The target is thiamine biosynthesis protein ThiS from Methanobacterium: MEMKINIKGQETKDLKINSSSVKDVLQELDINSTEVVVKKDGIIIHEDHILNNEDEITVIKVVFGG

The starting binder is an antibody Fv, comprising VH and VL: VH: QVQLQESGPGLVKPSETLSLTCTVSGGSVSSDDYSWGWIRQPPGKGLEWIGSILSSGAIGYNPSLKSRVTISVDTSKNQFSLKMNSMTAADTAVYYCARGKLVEREDTGTLYRGNLDYWGQGTLVTVSS VL: QSALTQPPSVSGAPGQRVAISCTGSSANIGAGNSVHWYQQLPRTAPKLLIYGNNQRPSGVPDRFSGSQSGTSASLVITGLQPEDEADYFCQSADSSSNASVFGTGTKVTVL

The two are predicted to dock like this:
Amino acid sequence: MEMKINIKGQETKDLKINSSSVKDVLQELDINSTEVVVKKDGIIIHEDHILNNEDEITVIKVVFGG
Amino acid sequence: QVQLQESGPGLVKPSETLSLTCTVSGGSVSSDDYSWGWIRQPPGKGLEWIGSILSSGAIGYNPSLKSRVTISVDTSKNQFSLKMNSMTAADTAVYYCARGKLVEREDTGTLYRGNLDYWGQGTLVTVSS
Amino acid sequence: QSALTQPPSVSGAPGQRVAISCTGSSANIGAGNSVHWYQQLPRTAPKLLIYGNNQRPSGVPDRFSGSQSGTSASLVITGLQPEDEADYFCQSADSSSNASVFGTGTKVTVL
Repeated sequence: MEMKINIKGQETKDLKINSSSVKDVLQELDINSTEVVVKKDGIIIHEDHILNNEDEITVIKVVFGG
Repeated sequence: QVQLQESGPGLVKPSETLSLTCTVSGGSVSSDDYSWGWIRQPPGKGLEWIGSILSSGAIGYNPSLKSRVTISVDTSKNQFSLKMNSMTAADTAVYYCARGKLVEREDTGTLYRGNLDYWGQGTLVTVSS
Repeated sequence: QSALTQPPSVSGAPGQRVAISCTGSSANIGAGNSVHWYQQLPRTAPKLLIYGNNQRPSGVPDRFSGSQSGTSASLVITGLQPEDEADYFCQSADSSSNASVFGTGTKVTVL
């Protein structure tokens, strides 16, 4: 599966991924899925969401507090 | 409109696991605009944040409690839950669930859990032999 | 820092002004993280009083006001009334620990 991954402060990545869930894709990238939210098409998606070929996602850090 | 209600046992034996559930009505636990949190208050003392969860699966925990706390969401029941292992007398407190407003700061590209605008009424949990 | 520091108590006569300080550090309030305030009446859950440093939710009287400067914040109550007797807590984010932190709490007594 090939997809685009955007993380602030980094180049957009085009990656070959063996996983299909958001959680597993993040794990392949060494990103802790509990510390981020993922957007697709402007919508926050669940870590169990199944991604498709050529999907583009944006990874956003979460800060807990005011 | 939105209401939160804690449920679970009021008495827990030392070393056992606390299990609490918060039921959300008048709103959805799946909302992208909010986080769902647990806060506790020992009798006569201050407020301590335990942790918060987003319906997306993102989770934050108080670092001093992280090793023994698990927070989860059940979207089918419109609930979120707290498990806290290895309870001691120091964990005796009123436990609150609360909703926090999420705010995205575009200048940092970071999502912040904001103010806690709705609280449950609280449930006293006593840890005693 | 795991907690924001507040005075344990403040008091005033009806009609007077009281101020409650909330002292943090460069890791929380000083990092540009907003301060929220909660009122807790006896034997009740906390209620949001001020958010985003200085914003009042609907239904909160304008005699409650908040401000932030440097690493500290302040809640001011003017025209103090008997029903304002409660505990007050500030809250912010701590960027160093990625945690929500509350203040130590202040009991307001109306004389």

Numbering is sequential along each chain; binder residues are marked VH or VL, and unmarked residues belong to the target. The site centres on the target's last strand and tail, Lys61 to Gly66. CDR-H3 pairs with this backbone, while VH Trp49, CDR-H2 and CDR-L3 gather around Phe64. CDR-H2 also reaches Thr34 and the loop bearing His46 and Glu47. All structures and binding changes described here are computed rather than measured.

The first round combines VH D32G and VH T108D, and its predicted outcome, with the starting design as the baseline, is a wash. In CDR-H1, glycine gives up most of the aspartate's contact with Ile44, while VH position 108 in CDR-H3 only grazes Lys8 either way. Neither mutation is kept.

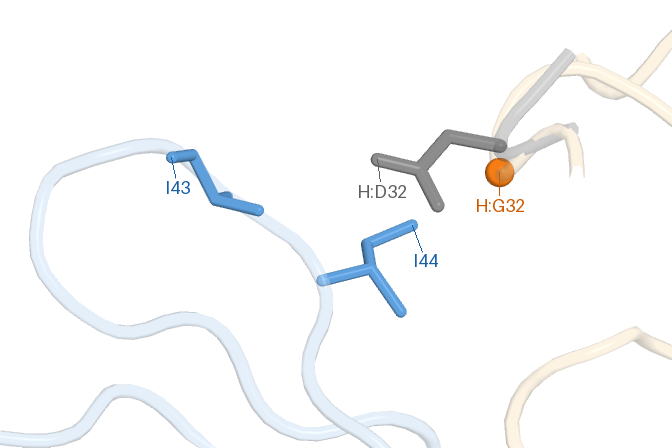
VH D32G beside Ile43 and Ile44, with the old side chain gray, the new one orange and target residues blue. The close-ups each come from a single predicted structure, whose polar contacts are dashed; only those that persist from model to model count as bonds in the text.

VH L111P, in CDR-H3, renders the binder neither more nor less potent in the model. Leucine rests on Val37 and forms backbone hydrogen bonds with Lys61 and Val63. Proline, which lacks an amide hydrogen, loses these, and CDR-L3 loses its bonds to Phe64. New packing along Lys61 to Val63 may compensate, but leucine stays.

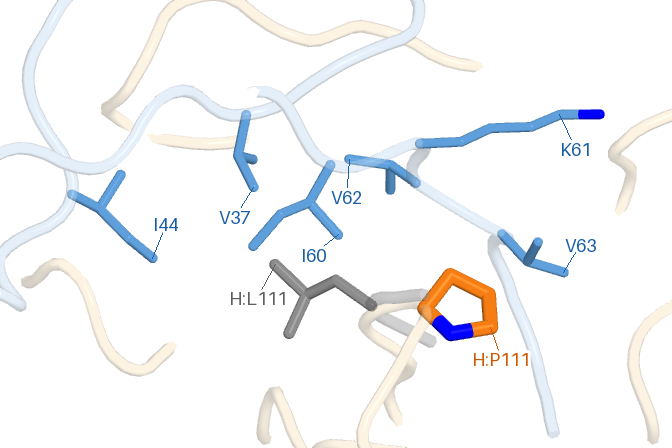
VH L111P with Val37, Ile44 and Ile60 to Val63.

Introducing VH S55K is predicted to raise binding. This CDR-H2 residue trades a backbone hydrogen bond to His46 for contact with Ile44 and a bond to its backbone, plausibly because lysine offers a long aliphatic stem tipped with a donor. VH Asp32 also bonds to Ile44, and the salt bridge from VH Glu104 moves from Lys39 to Lys8. The mutation enters the baseline.

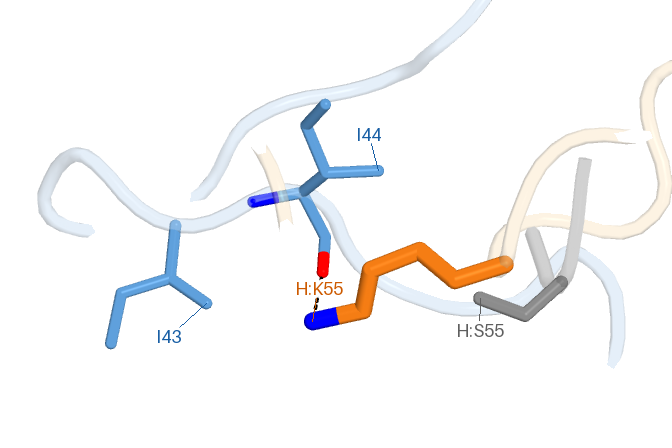
VH S55K with Ile43 and Ile44.

For VH R113E, in CDR-H3, the computed outcome against this baseline is a large gain. Both residues lie against Phe64 and pair with the Val63 backbone, but glutamate extends the pairing to Gly65 and Gly66 and adds a side-chain bond to the Gly65 backbone. VL Ala93 also bonds to Gly65, and VH Glu104 regains Lys39. A carboxylate can accept a bond from a backbone amide, as arginine's side chain cannot, which probably helps secure the flexible tail. The mutation is kept.

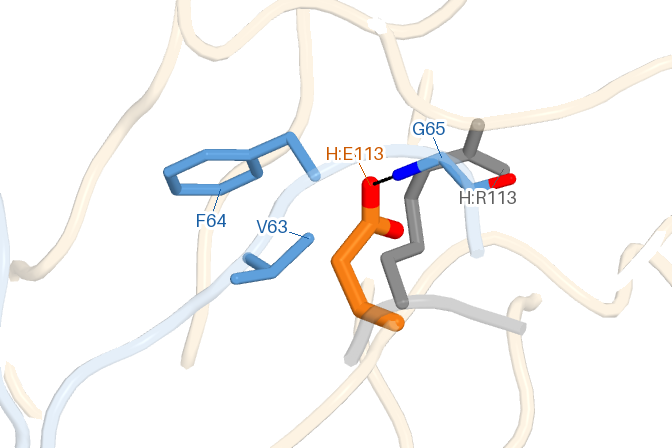
VH R113E with Val63, Phe64 and Gly65.

Together, VH Y112F and VL A99L render the binder less potent in prediction. Phenylalanine preserves the tyrosine's contacts with Val63 and Gly66, and VL position 99 in CDR-L3 remains at the fringe of Phe64. VL Asn98 gains contact with Val63, while the Lys39 salt bridge disappears. The local contacts do not explain the loss, and both mutations are dropped.

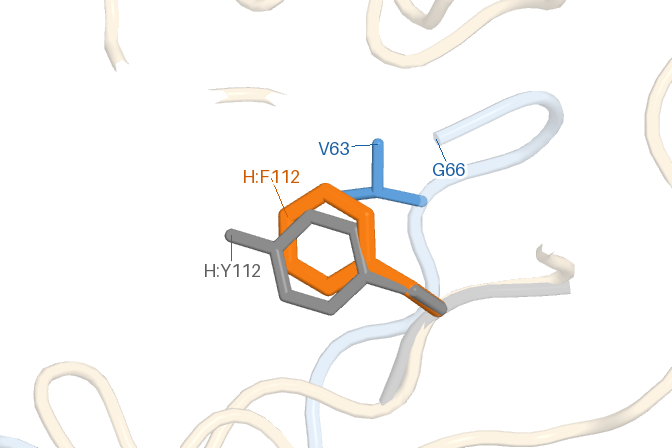
VH Y112F with Val63 and Gly66.

Introducing VH L111E with VL A99Y is expected to lower binding. Glutamate forms a salt bridge with Lys61 but surrenders the leucine's Val37 contact and backbone pairing, while tyrosine scarcely reaches Phe64. Nearby, VH Thr110 leaves the strand for Lys8, and VH Glu104 loses Lys39. A charge may suit this partly hydrophobic spot poorly, although neither mutation is tested alone. The baseline stands.

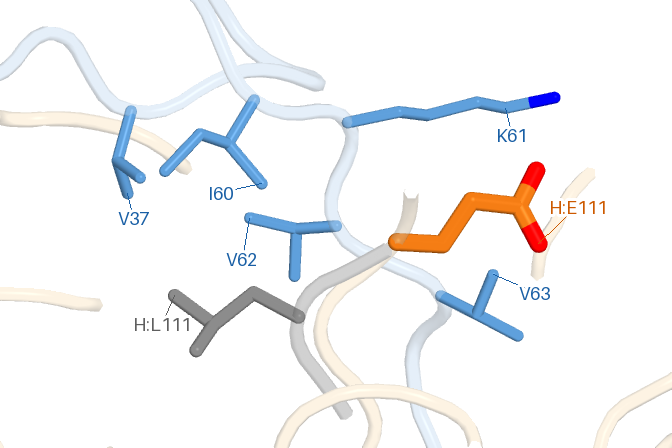
VH L111E with Val37 and Ile60 to Val63.

The modelled outcome for VH G57V, in CDR-H2, is a large loss. Glycine only brushes His46, whereas valine presses against both His46 and Val37. Despite further new contacts, VH Ser56 loses its backbone bond to Glu47, VH Ile59 its packing against Thr34, and VH Glu113 its side-chain bond to Gly65. Branching so near the backbone may distort the loop, and glycine is retained.

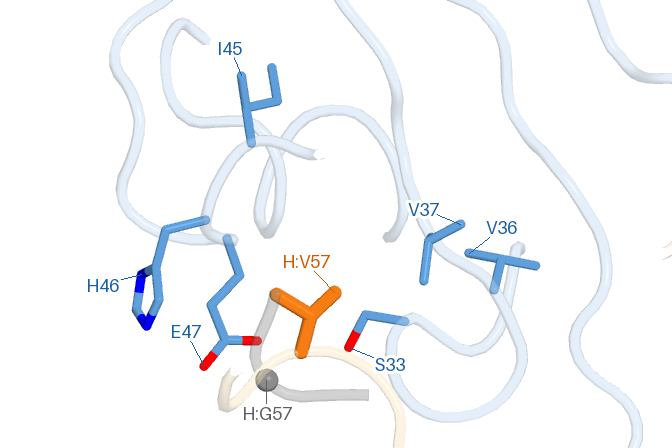
VH G57V with neighbours including Val37, His46 and Glu47.

VH L54R renders the binder far less potent by prediction. The CDR-H2 leucine sits against Val62 and Phe64, a hydrophobic surface where burying a charge would presumably be costly. The arginine variant cannot be placed reliably on the target, so no new contacts are available to support this inference. It is discarded.

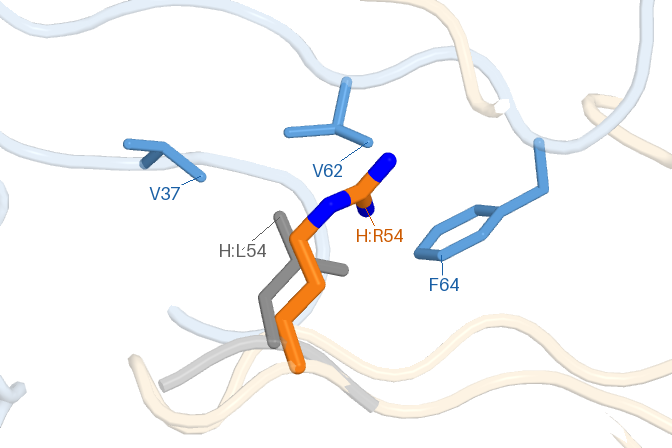
VH L54R with Val37, Val62 and Phe64.

Introducing VH G109D and VH Y112D, both in CDR-H3, raises predicted binding. VH Asp109 settles against Lys8 and Gly9, where glycine made little contact, and VH Glu106 replaces VH Glu104 as the salt-bridge partner of Lys8. VH Asp112 gives up Val63 but keeps Gly66, which VL His36 now touches and hydrogen bonds. Added acidity near Lys8 or extra room at the tail could be responsible, and the two mutations join the baseline together.

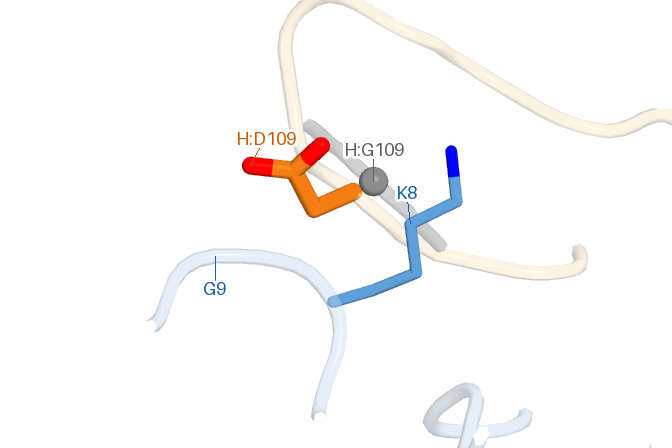
VH G109D with Lys8 and Gly9.

Relative to that baseline, the computed outcome for VH T110I is a loss. Threonine lies against Val63, whereas the larger isoleucine only skims the strand. VH Asp109 gains a backbone bond to Lys61 but leaves Lys8 and Gly9, and the Lys8 salt bridge breaks. This suggests an unfavourable shift of CDR-H3, and threonine stays.

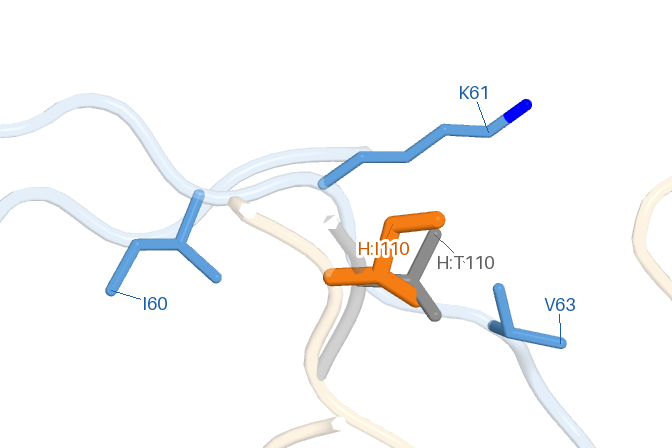
VH T110I with Ile60, Lys61 and Val63.

VH G57H renders the modelled binder neither more nor less potent. Histidine adds contact with His46 and Glu47 and a hydrogen bond to the latter, perhaps offset by VH Leu54 parting from Val62. Size alone therefore seems not to explain the earlier valine result; shape or polarity may matter more. The baseline keeps glycine.

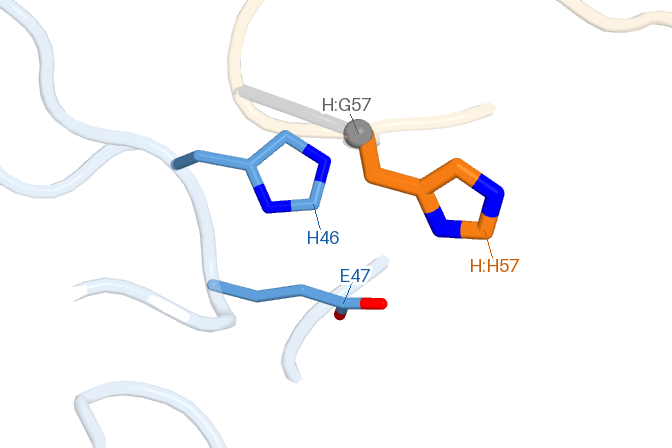
VH G57H with His46 and Glu47.

Introducing VH G60S, in CDR-H2, is predicted to leave binding intact. Serine meets Phe64, which glycine hardly reached, and VH Leu54 also regains contact with the ring. Phe64 is already well surrounded, which may be why the additions count for little. The mutation is not adopted.

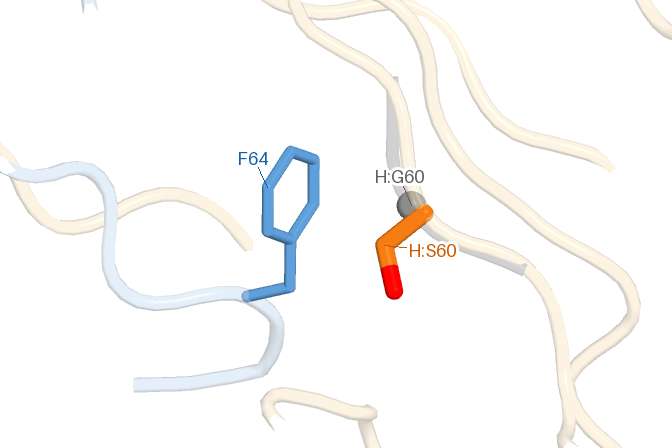
VH G60S with Phe64.

The predicted outcome for VH D109N is a wash. Asparagine occupies the same place against Lys8 and Gly9, so a negative charge here appears unnecessary for the earlier paired gain. Aspartate remains in the baseline.

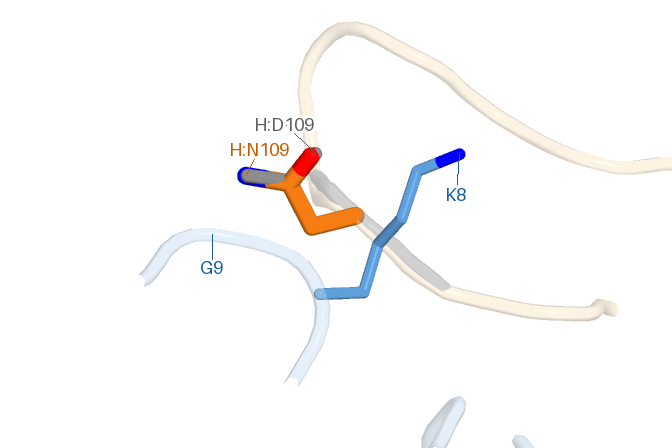
VH D109N with Lys8 and Gly9.

VH E113L renders the binder less potent in the model. Leucine keeps the Val63 backbone bond and the Phe64 contact, but the bonds to Gly65 and Gly66 vanish, and VH Asp112 and VL His36 release Gly66. Its contacts resemble those of the earlier arginine, supporting the inference that the carboxylate organises the tail. Glutamate is retained.

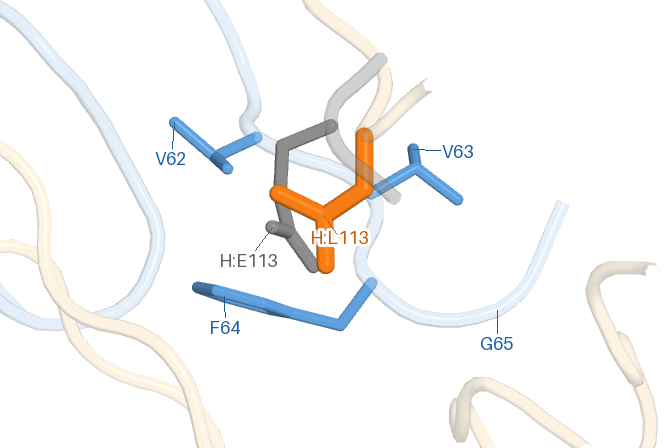
VH E113L with Val62 to Gly65.

Introducing VH I59M with VL A99T is expected to leave binding about the same. In CDR-H2, methionine reproduces the isoleucine's packing and backbone bond at Thr34, while threonine, like alanine, is marginal to Phe64. With the contacts unchanged, the pair seems simply to be tolerated, and neither mutation is carried forward.

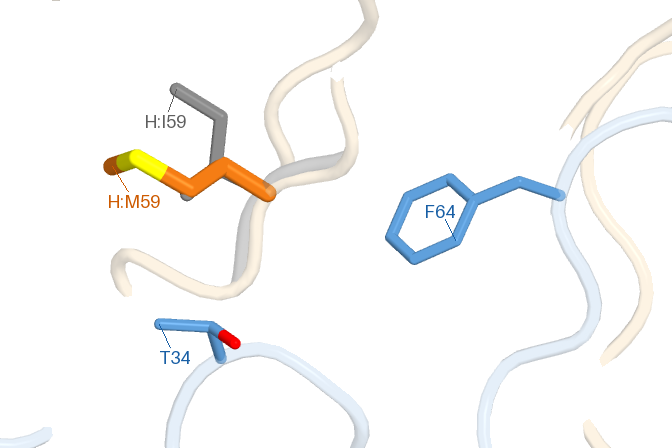
VH I59M with Thr34 and Phe64.

The best design carries VH S55K, R113E, G109D and Y112D, and is predicted to bind far better than the start, through a confidently modelled interface: VH: QVQLQESGPGLVKPSETLSLTCTVSGGSVSSDDYSWGWIRQPPGKGLEWIGSILKSGAIGYNPSLKSRVTISVDTSKNQFSLKMNSMTAADTAVYYCARGKLVEREDTDTLDEGNLDYWGQGTLVTVSS VL: QSALTQPPSVSGAPGQRVAISCTGSSANIGAGNSVHWYQQLPRTAPKLLIYGNNQRPSGVPDRFSGSQSGTSASLVITGLQPEDEADYFCQSADSSSNASVFGTGTKVTVL

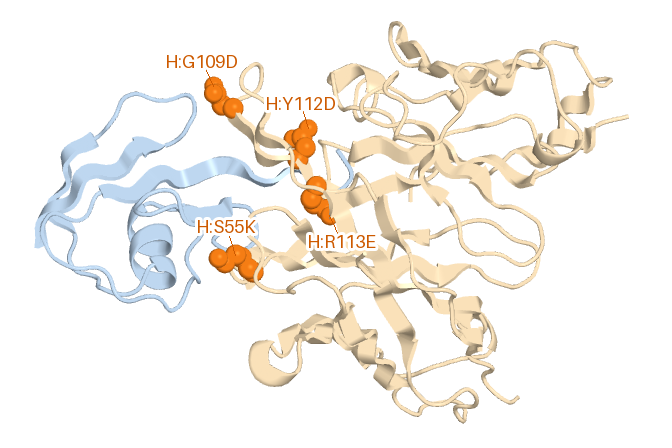
The final complex, with the target pale blue, the binder pale orange and side chains that differ from the start as orange spheres.

The predictions favour a binder that pairs with the last strand of ThiS and holds its glycine tail. The clearest preference is for glutamate at VH 113, whose side chain can accept a hydrogen bond from the tail, followed by lysine at VH 55, a long donor that reaches Ile44. Hydrophobic VH Trp49 and VH Leu54 cover Phe64 and Val62, VH Thr110 and VH Leu111 line the strand, and VH Glu104 and VH Glu106 meet Lys39 and Lys8. Small polar residues at VH 109 and 112 are favoured as a pair, with the charge at VH 109 dispensable.

The same predictions argue against arginine at VH 54, valine at VH 57, isoleucine at VH 110 and leucine at VH 113. Glutamate at VH 111, phenylalanine at VH 112 and bulky residues at VL 99 are suspect, though seen only in combination. Extra contact from VH 57 or VH 60 brings no predicted benefit in the variants tried.